# Fitting a minibinder to a Cardinium acid phosphatase

The site on this acid phosphatase, from an unclassified Candidatus Cardinium, posed a problem of mixed chemistry. Much of it was loop, with greasy side chains lying among charged and polar groups, so a binder had to cover hydrocarbon without stranding a charge. All structures and effects described here came from computational prediction and may not reflect real binding.

Target sequence, possibly a single domain: MGPEKGQSNEESVASSIRSESLNKDRNVKEDPVLVCFDVDGTILDKNGNFIDREGLKNLIDNLLEHGHKVAITTLSTIYDELLLKQIGLTEDQIKGIPIMAYSDPKTTGGGNKKRHIQEAMQSTNVKDVKRIILVDDDGNQIIRAKFIGATGVQAGYEGFSWSKVQKAVDKLNQK

Starting binder, 65 residues: SEEKRREKVKIINEALKKLQKELGLSDEEMLKIKHSFRNNGKFENMTDEEIVEEVKRKVKKVLRR

The binder's first helix ran past target Thr77, Ile78, Ser103 and Arg115. Its second reached from the target loop around Gly48 to the helix bearing Leu82, Leu83 and Gln86. Each round edited the current lead, the best design up to that point. Edited positions always belong to the binder, and the residues they touched to the target.

## Round 1: asparagine 13 to lysine, leucine 31 to methionine

Asn13 only grazed target Ile78 and Asp80, while Leu31 rested against Phe50, Leu83 and Gln86. Against the starting design, the pair likely won on binding and became the current lead.

Lys13 packed on Ile78, hydrogen-bonded to its backbone and formed a salt bridge with Asp80. Met31 traded Phe50 for Leu82. Lysine's reach and charge offered a plausible explanation, although this round could not separate the edits.

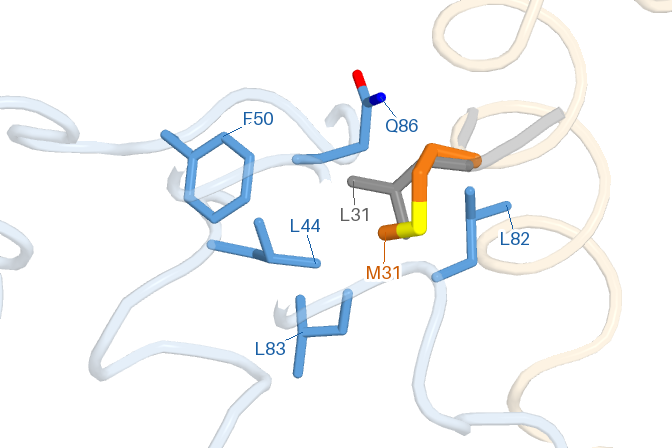
Leucine 31 to methionine near target Phe50, Leu82, Leu83 and Gln86, with the old side chain gray, the new one orange and target residues blue. Each close-up shows one of several predicted models, with close polar atoms joined by dashes; the description keeps to bonds found in a majority of the models.

## Round 2: glutamate 28 to serine, asparagine 40 to alanine

Glu28 brushed target Gln86, and Asn40, in a binder loop, hydrogen-bonded to Thr77. According to the prediction, these edits made the binder better at holding the target, and both were carried forward.

Ser28 still only brushed Gln86, and Ala40 had no lasting contact. The contacts did not explain the gain.

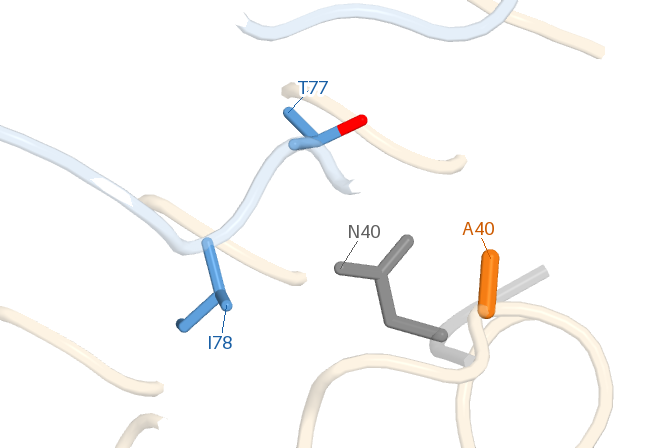
Asparagine 40 to alanine beside target Thr77 and Ile78.

## Round 3: arginine 6 to glutamate, lysine 13 to glycine

Arg6 sat near the like charge of target Arg115, and Lys13 engaged Ile78 and Asp80. The edited sequence was predicted to bind far more loosely and was discarded.

Neither new residue kept a steady contact. Any relief of repulsion was probably outweighed by losing the lysine's interactions, and glycine also tends to destabilize helices.

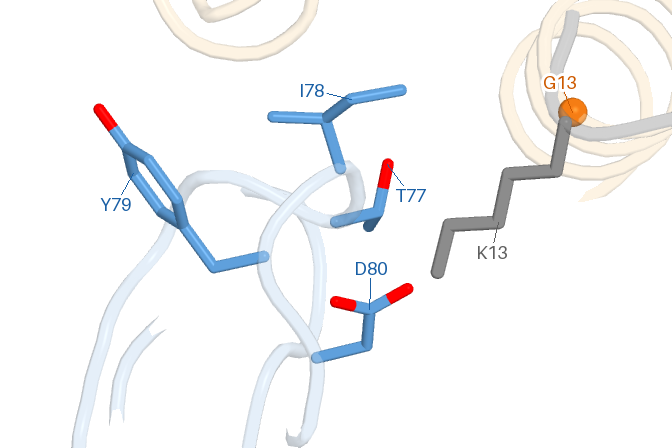
Lysine 13 to glycine beside target Ile78 and Asp80.

## Round 4: glutamate 2 to tyrosine, phenylalanine 37 to methionine

Glu2 formed a salt bridge with target Arg115, and Phe37 lay against Ile78. In the model, this variant performed worse than the current lead.

Tyr2 met Tyr102 but gave up the salt bridge, and Met37 scarcely reached Ile78. Binder Val9 also left Ile78, and Lys13 lost its backbone hydrogen bond. Either edit could have loosened the grip on this loop.

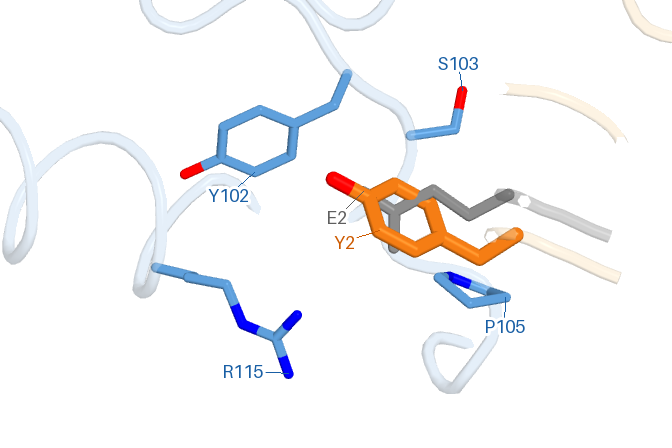
Glutamate 2 to tyrosine near target Tyr102 and Arg115.

## Round 5: histidine 35 to phenylalanine, arginine 64 to alanine

His35 packed on target Asn47 and Gly48 and hydrogen-bonded to the Gly48 backbone. Arg64, in the third helix, had no steady partner. The edits seemed inconsequential for predicted binding, and the current lead stood.

Phe35 lost the hydrogen bond but extended its packing to Lys46, perhaps an even trade. Ala64 remained out of contact.

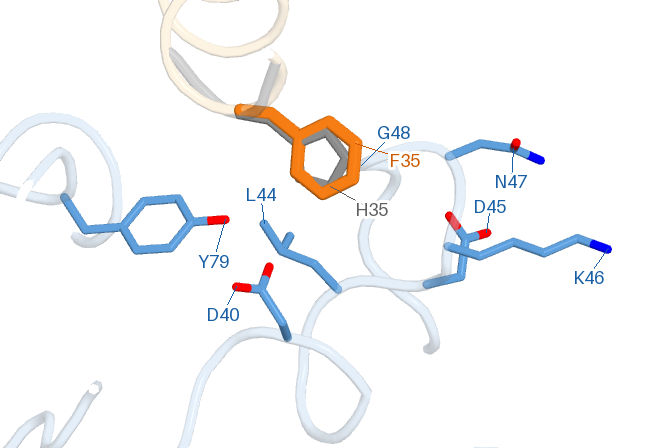
Histidine 35 to phenylalanine against target Lys46, Asn47 and Gly48.

## Round 6: methionine 30 to tyrosine, phenylalanine 37 to isoleucine

Met30 skimmed target Leu82, while Phe37 covered Ile78. The computed change in binding was a large decrease.

The binder could not be placed reliably, so no new contacts could be read. Tyrosine's bulk or isoleucine's shorter, branched shape may have spoiled the fit.

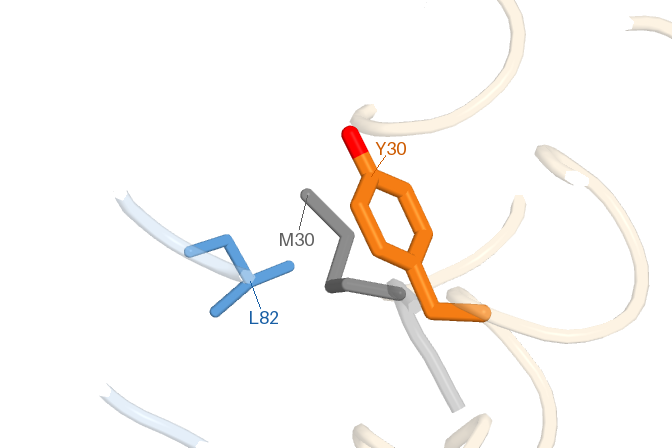
Methionine 30 to tyrosine near target Leu82.

## Round 7: arginine 5 to leucine, valine 9 to leucine

Arg5 packed against and hydrogen-bonded to target Ser103, and Val9 touched Thr77 and Ile78. Against the current lead, the leucines likely lost on binding by a wide margin.

Leu5 hardly met Ser103, and Leu9 kept only Thr77. Binder Lys13 lost both its hydrogen bond and its salt bridge, suggesting that the first helix had shifted, possibly to accommodate the larger residue at position 9.

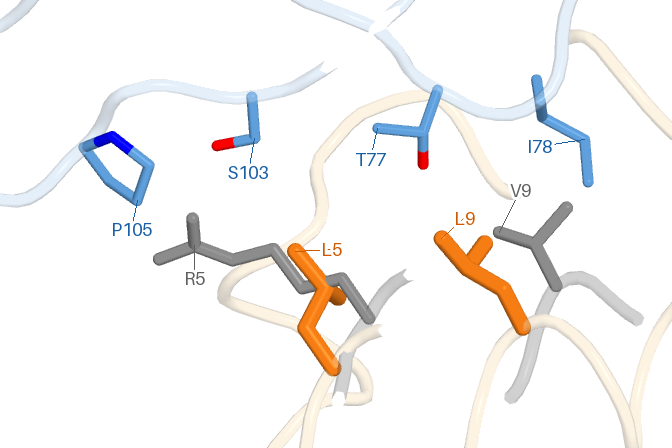
Arginine 5 to leucine and valine 9 to leucine near target Thr77, Ile78 and Ser103.

## Round 8: lysine 13 to asparagine, histidine 35 to phenylalanine

Lys13 held target Ile78 and Asp80, and His35 held the Gly48 loop. According to the prediction, the edits left the binder worse at holding the target.

Asn13 made only glancing contact, and Phe35 packed as in round 5. Hydrogen bonds from binder Arg5 to target Ser103 and binder Lys32 to target Asn49 also disappeared. Since Phe35 had been tolerated earlier, removing the lysine was the likelier cause.

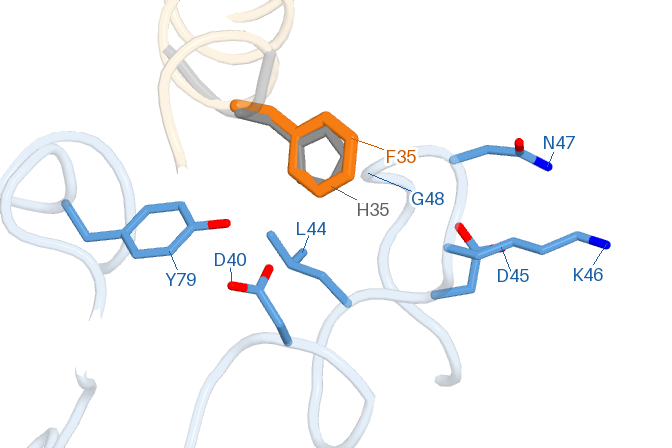
Histidine 35 to phenylalanine beside target Lys46, Asn47 and Gly48.

## Round 9: aspartate 27 to glutamate, arginine 38 to isoleucine

Asp27 leaned on target Leu82. Arg38 packed on Tyr79 and made a backbone hydrogen bond with Ser76. The sequence containing these edits was expected to bind much more loosely.

No trustworthy arrangement of the complex emerged. Replacing a long, charged residue with a branched, greasy one was the more drastic edit, but neither was tested alone.

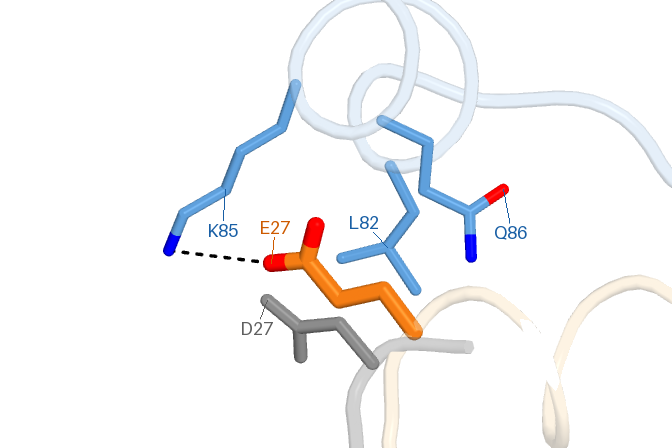
Aspartate 27 to glutamate near target Leu82, Lys85 and Gln86.

## Round 10: aspartate 27 to tyrosine, arginine 38 to tyrosine

Here Asp27, beside target Leu82, and Arg38, beside Ser76 and Tyr79, both gave way to rings. The modelled variant performed far worse than the current lead.

Its position on the target was again uncertain. One or both sites may have lacked room for a rigid aromatic group.

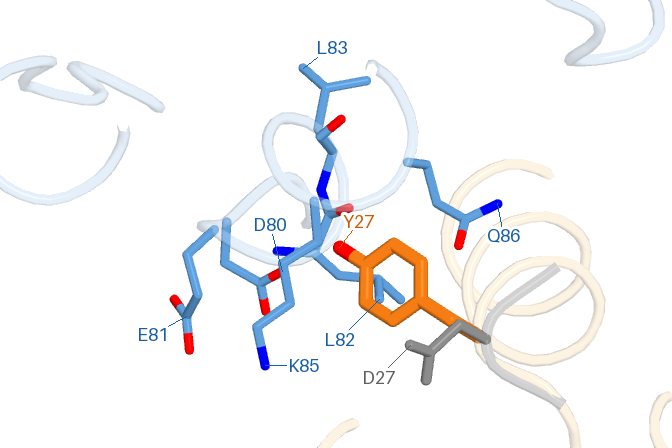
Aspartate 27 to tyrosine near target Leu82 and Gln86, with the variant laid onto the current lead's pose.

## Round 11: arginine 5 to valine, methionine 31 to leucine

Arg5 engaged target Ser103, while Met31 lay among Tyr79, Leu82, Leu83 and Gln86. The pair appeared favorable to predicted binding and became the current lead.

Val5 packed on Thr77. The restored Leu31 exchanged Leu82 for Phe50, and binder Asp27 gained contact with Gln86. Snugger nonpolar packing at either position could have accounted for the result, and the Ser103 hydrogen bond proved dispensable.

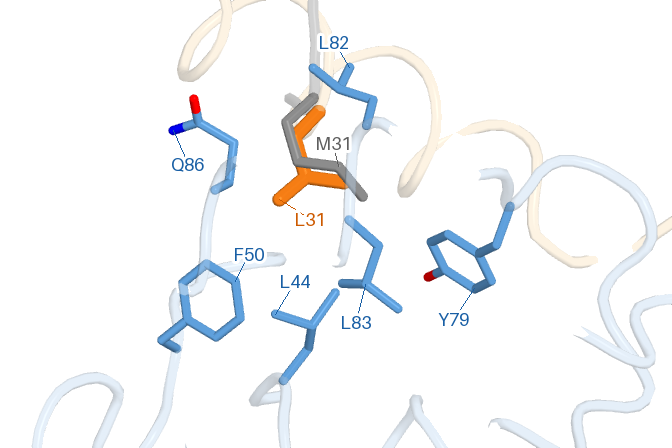
Methionine 31 to leucine among target Phe50, Tyr79, Leu82, Leu83 and Gln86.

## Round 12: aspartate 27 to asparagine, arginine 38 to lysine

Asp27 now touched target Leu82 and Gln86, and Arg38 touched Asp40, Tyr79 and Ser76. Computed binding showed essentially no change, and the edits were not kept.

Asn27 preserved the same packing. Lys38 retained only the backbone hydrogen bond with Ser76. Similar size at position 27 and a flexible cation at 38 were apparently enough.

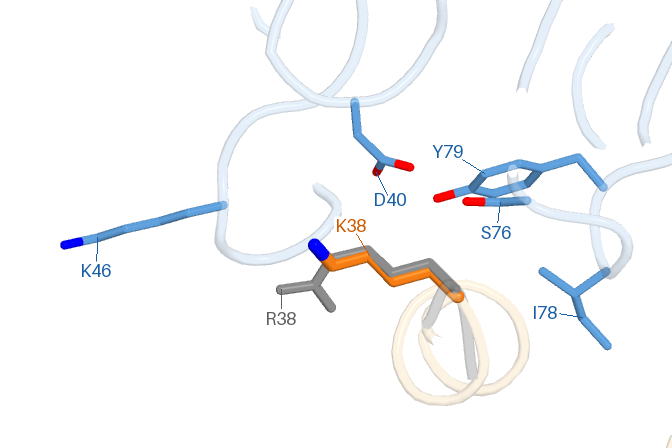
Arginine 38 to lysine near target Asp40, Ser76 and Tyr79.

## Round 13: lysine 13 to phenylalanine, lysine 34 to leucine

Both lysines packed on target Ile78 and formed salt bridges with Asp80, and Lys34 also touched Leu82. Against the current lead, the variant likely lost heavily on binding.

Phe13 lay against Ile78 and Asp80, while Leu34 barely reached its former partners. Binder Ile12 slipped off Ile78, and Arg38 off Tyr79. Covering the Asp80 carboxylate with hydrocarbon while removing its countercharges was probably costly.

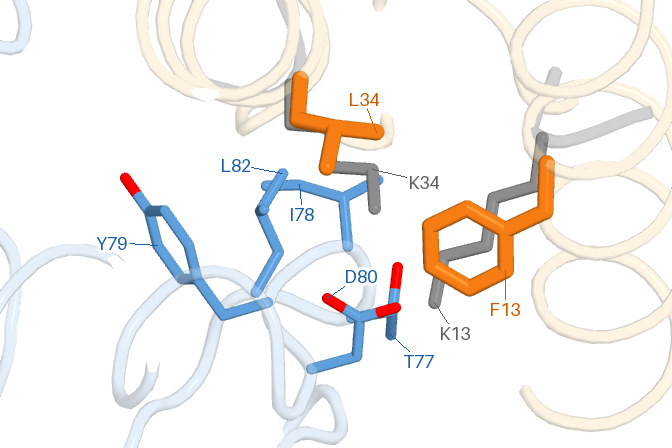
Lysine 13 to phenylalanine and lysine 34 to leucine around target Ile78, Asp80 and Leu82.

## Round 14: lysine 34 to glutamate, phenylalanine 37 to histidine

Lys34 paired with target Asp80 and touched Leu82, and both it and Phe37 packed on Ile78. According to the prediction, the edits made the binder far worse at holding the target.

Both new residues still reached Ile78, but Glu34 placed a negative charge beside Asp80. Binder Val5, Ile12 and Leu31 lost contact with target Thr77, Ile78 and Tyr79, respectively. Repulsion was a likely cause, though the more polar histidine may have contributed.

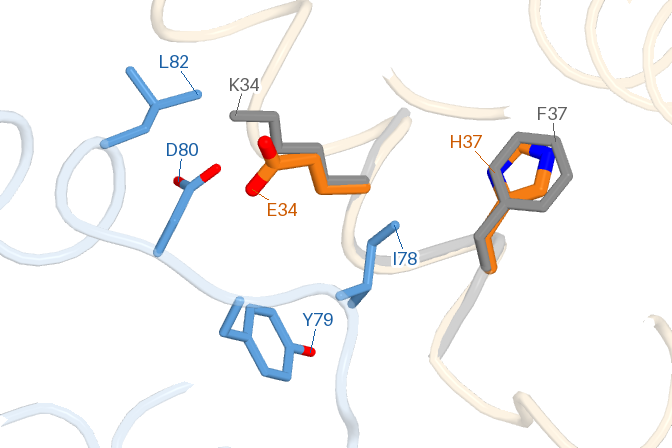
Lysine 34 to glutamate and phenylalanine 37 to histidine near target Ile78 and Asp80.

## Round 15: valine 5 to serine, isoleucine 12 to phenylalanine

Val5 rested on target Thr77, and Ile12 on Ile78. The edited sequence was predicted to bind more loosely.

Ser5 made no steady contact. Phe12 still touched Ile78, but binder Val9 and Lys34 no longer did, and Lys13 lost its hydrogen bond. The ring may have crowded its neighbors while serine gave up useful packing.

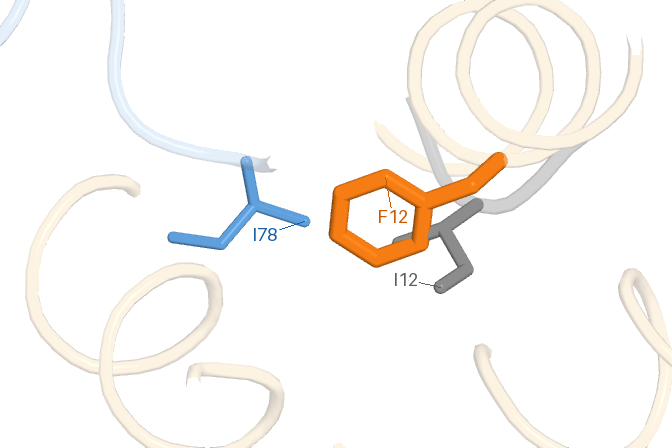
Isoleucine 12 to phenylalanine against target Ile78.

## Round 16: isoleucine 12 to arginine, lysine 34 to methionine

Ile12 and Lys34 flanked target Ile78, with the lysine also meeting Asp80 and Leu82. In the model, this variant performed much worse than the current lead.

Arg12 found no stable partner, and Met34 packed on Ile78, Tyr79 and Leu82 without a salt bridge. Binder Lys17, Met30 and Phe43 picked up target Glu81, Leu82 and Ile78, respectively, while Val5 and Val9 lost packing and Lys13 its hydrogen bond. The binder seemed to have shifted into a poorer fit.

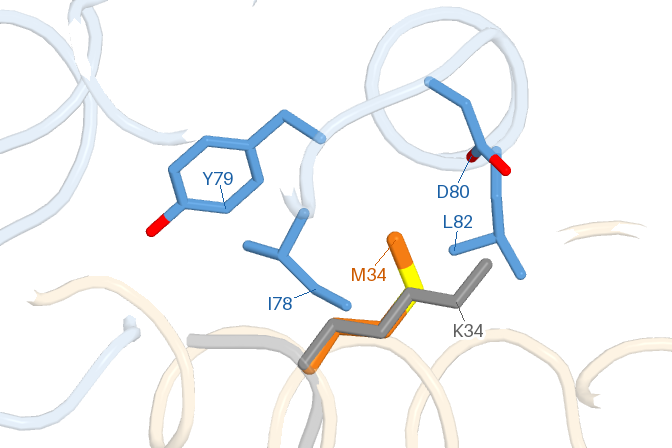
Lysine 34 to methionine beside target Ile78, Tyr79, Asp80 and Leu82.

## Round 17: glutamate 29 to glutamine, leucine 31 to phenylalanine

Glu29 had no steady partner, and Leu31 sat among target Phe50, Tyr79, Leu83 and Gln86. The edits seemed to make little difference to predicted binding and were left behind.

Gln29 stayed out of contact. Phe31 gained Leu44 and Leu82 but lost Tyr79, while binder Ile12 left Ile78 and Asp27 left Gln86. The patch accepted a ring, but the gains and losses may have cancelled.

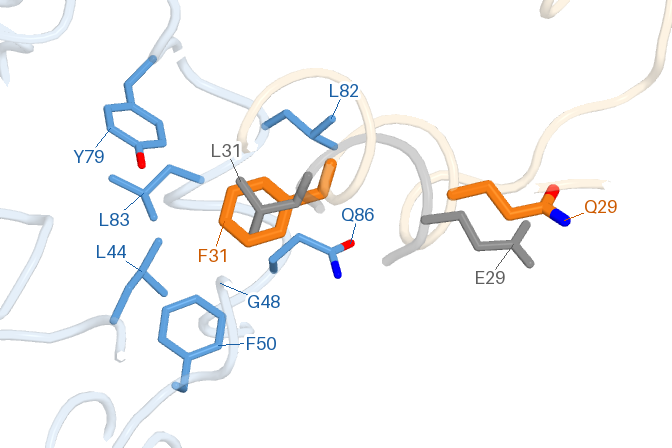
Leucine 31 to phenylalanine, accompanied by glutamate 29 to glutamine, near target Leu44, Phe50, Leu82 and Leu83.

## Round 18: histidine 35 to tyrosine, arginine 38 to valine

His35 lay on target Asn47 and Gly48, and Arg38 engaged Asp40, Ser76 and Tyr79. Computed binding fell sharply.

The model settled on no dependable complex. The earlier tolerance of Phe35 cast suspicion on the short, uncharged valine, although tyrosine's hydroxyl could also have interfered.

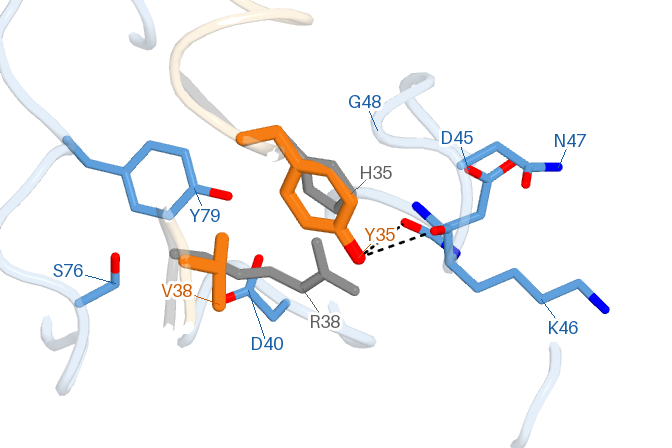
Histidine 35 to tyrosine and arginine 38 to valine near target Asp40, Gly48, Ser76 and Tyr79.

## The resulting design

The best design came from round 11 and carried four net edits: arginine 5 to valine, asparagine 13 to lysine, glutamate 28 to serine and asparagine 40 to alanine. Its interface was modelled with confidence, and its predicted binding was far better than the starting design's.

Final binder: SEEKVREKVKIIKEALKKLQKELGLSDSEMLKIKHSFRNAGKFENMTDEEIVEEVKRKVKKVLRR

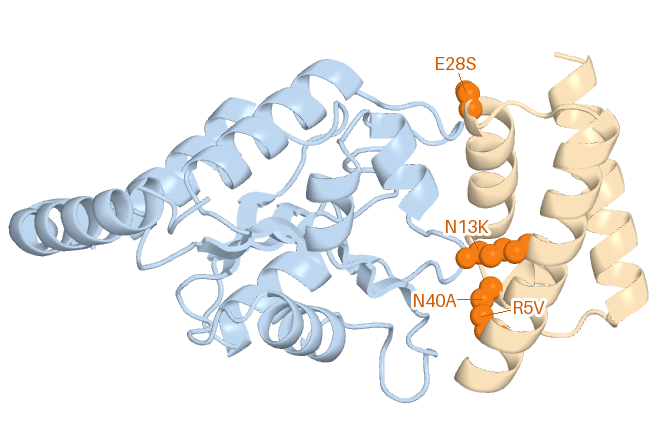
The whole complex, with the target pale blue, the binder pale orange and side chains that differ from the start shown as orange spheres.

## What this target wants from a binder

The predictions favored a binder that enclosed target Ile78 while supplying positive charge to Asp80. Lysines at binder positions 13 and 34 did both, with the clearest evidence for position 13. Val9, Ile12 and Phe37 completed the cover over Ile78, and a compact nonpolar residue at position 5 suited Thr77.

Position 31 accepted leucine, methionine or phenylalanine against the patch around target Leu83. Position 35 took histidine or phenylalanine, position 27 aspartate or asparagine, and position 38 arginine or lysine. Binder Glu2 and Lys32 added polar links to target Arg115 and Asn49.

The predictions disfavored neutral or acidic replacements for the lysines beside Asp80, added bulk at positions 9 and 12, replacement of Phe37, and branched or aromatic residues at 38. Because edits came in pairs, these cautions remained inferences about individual positions.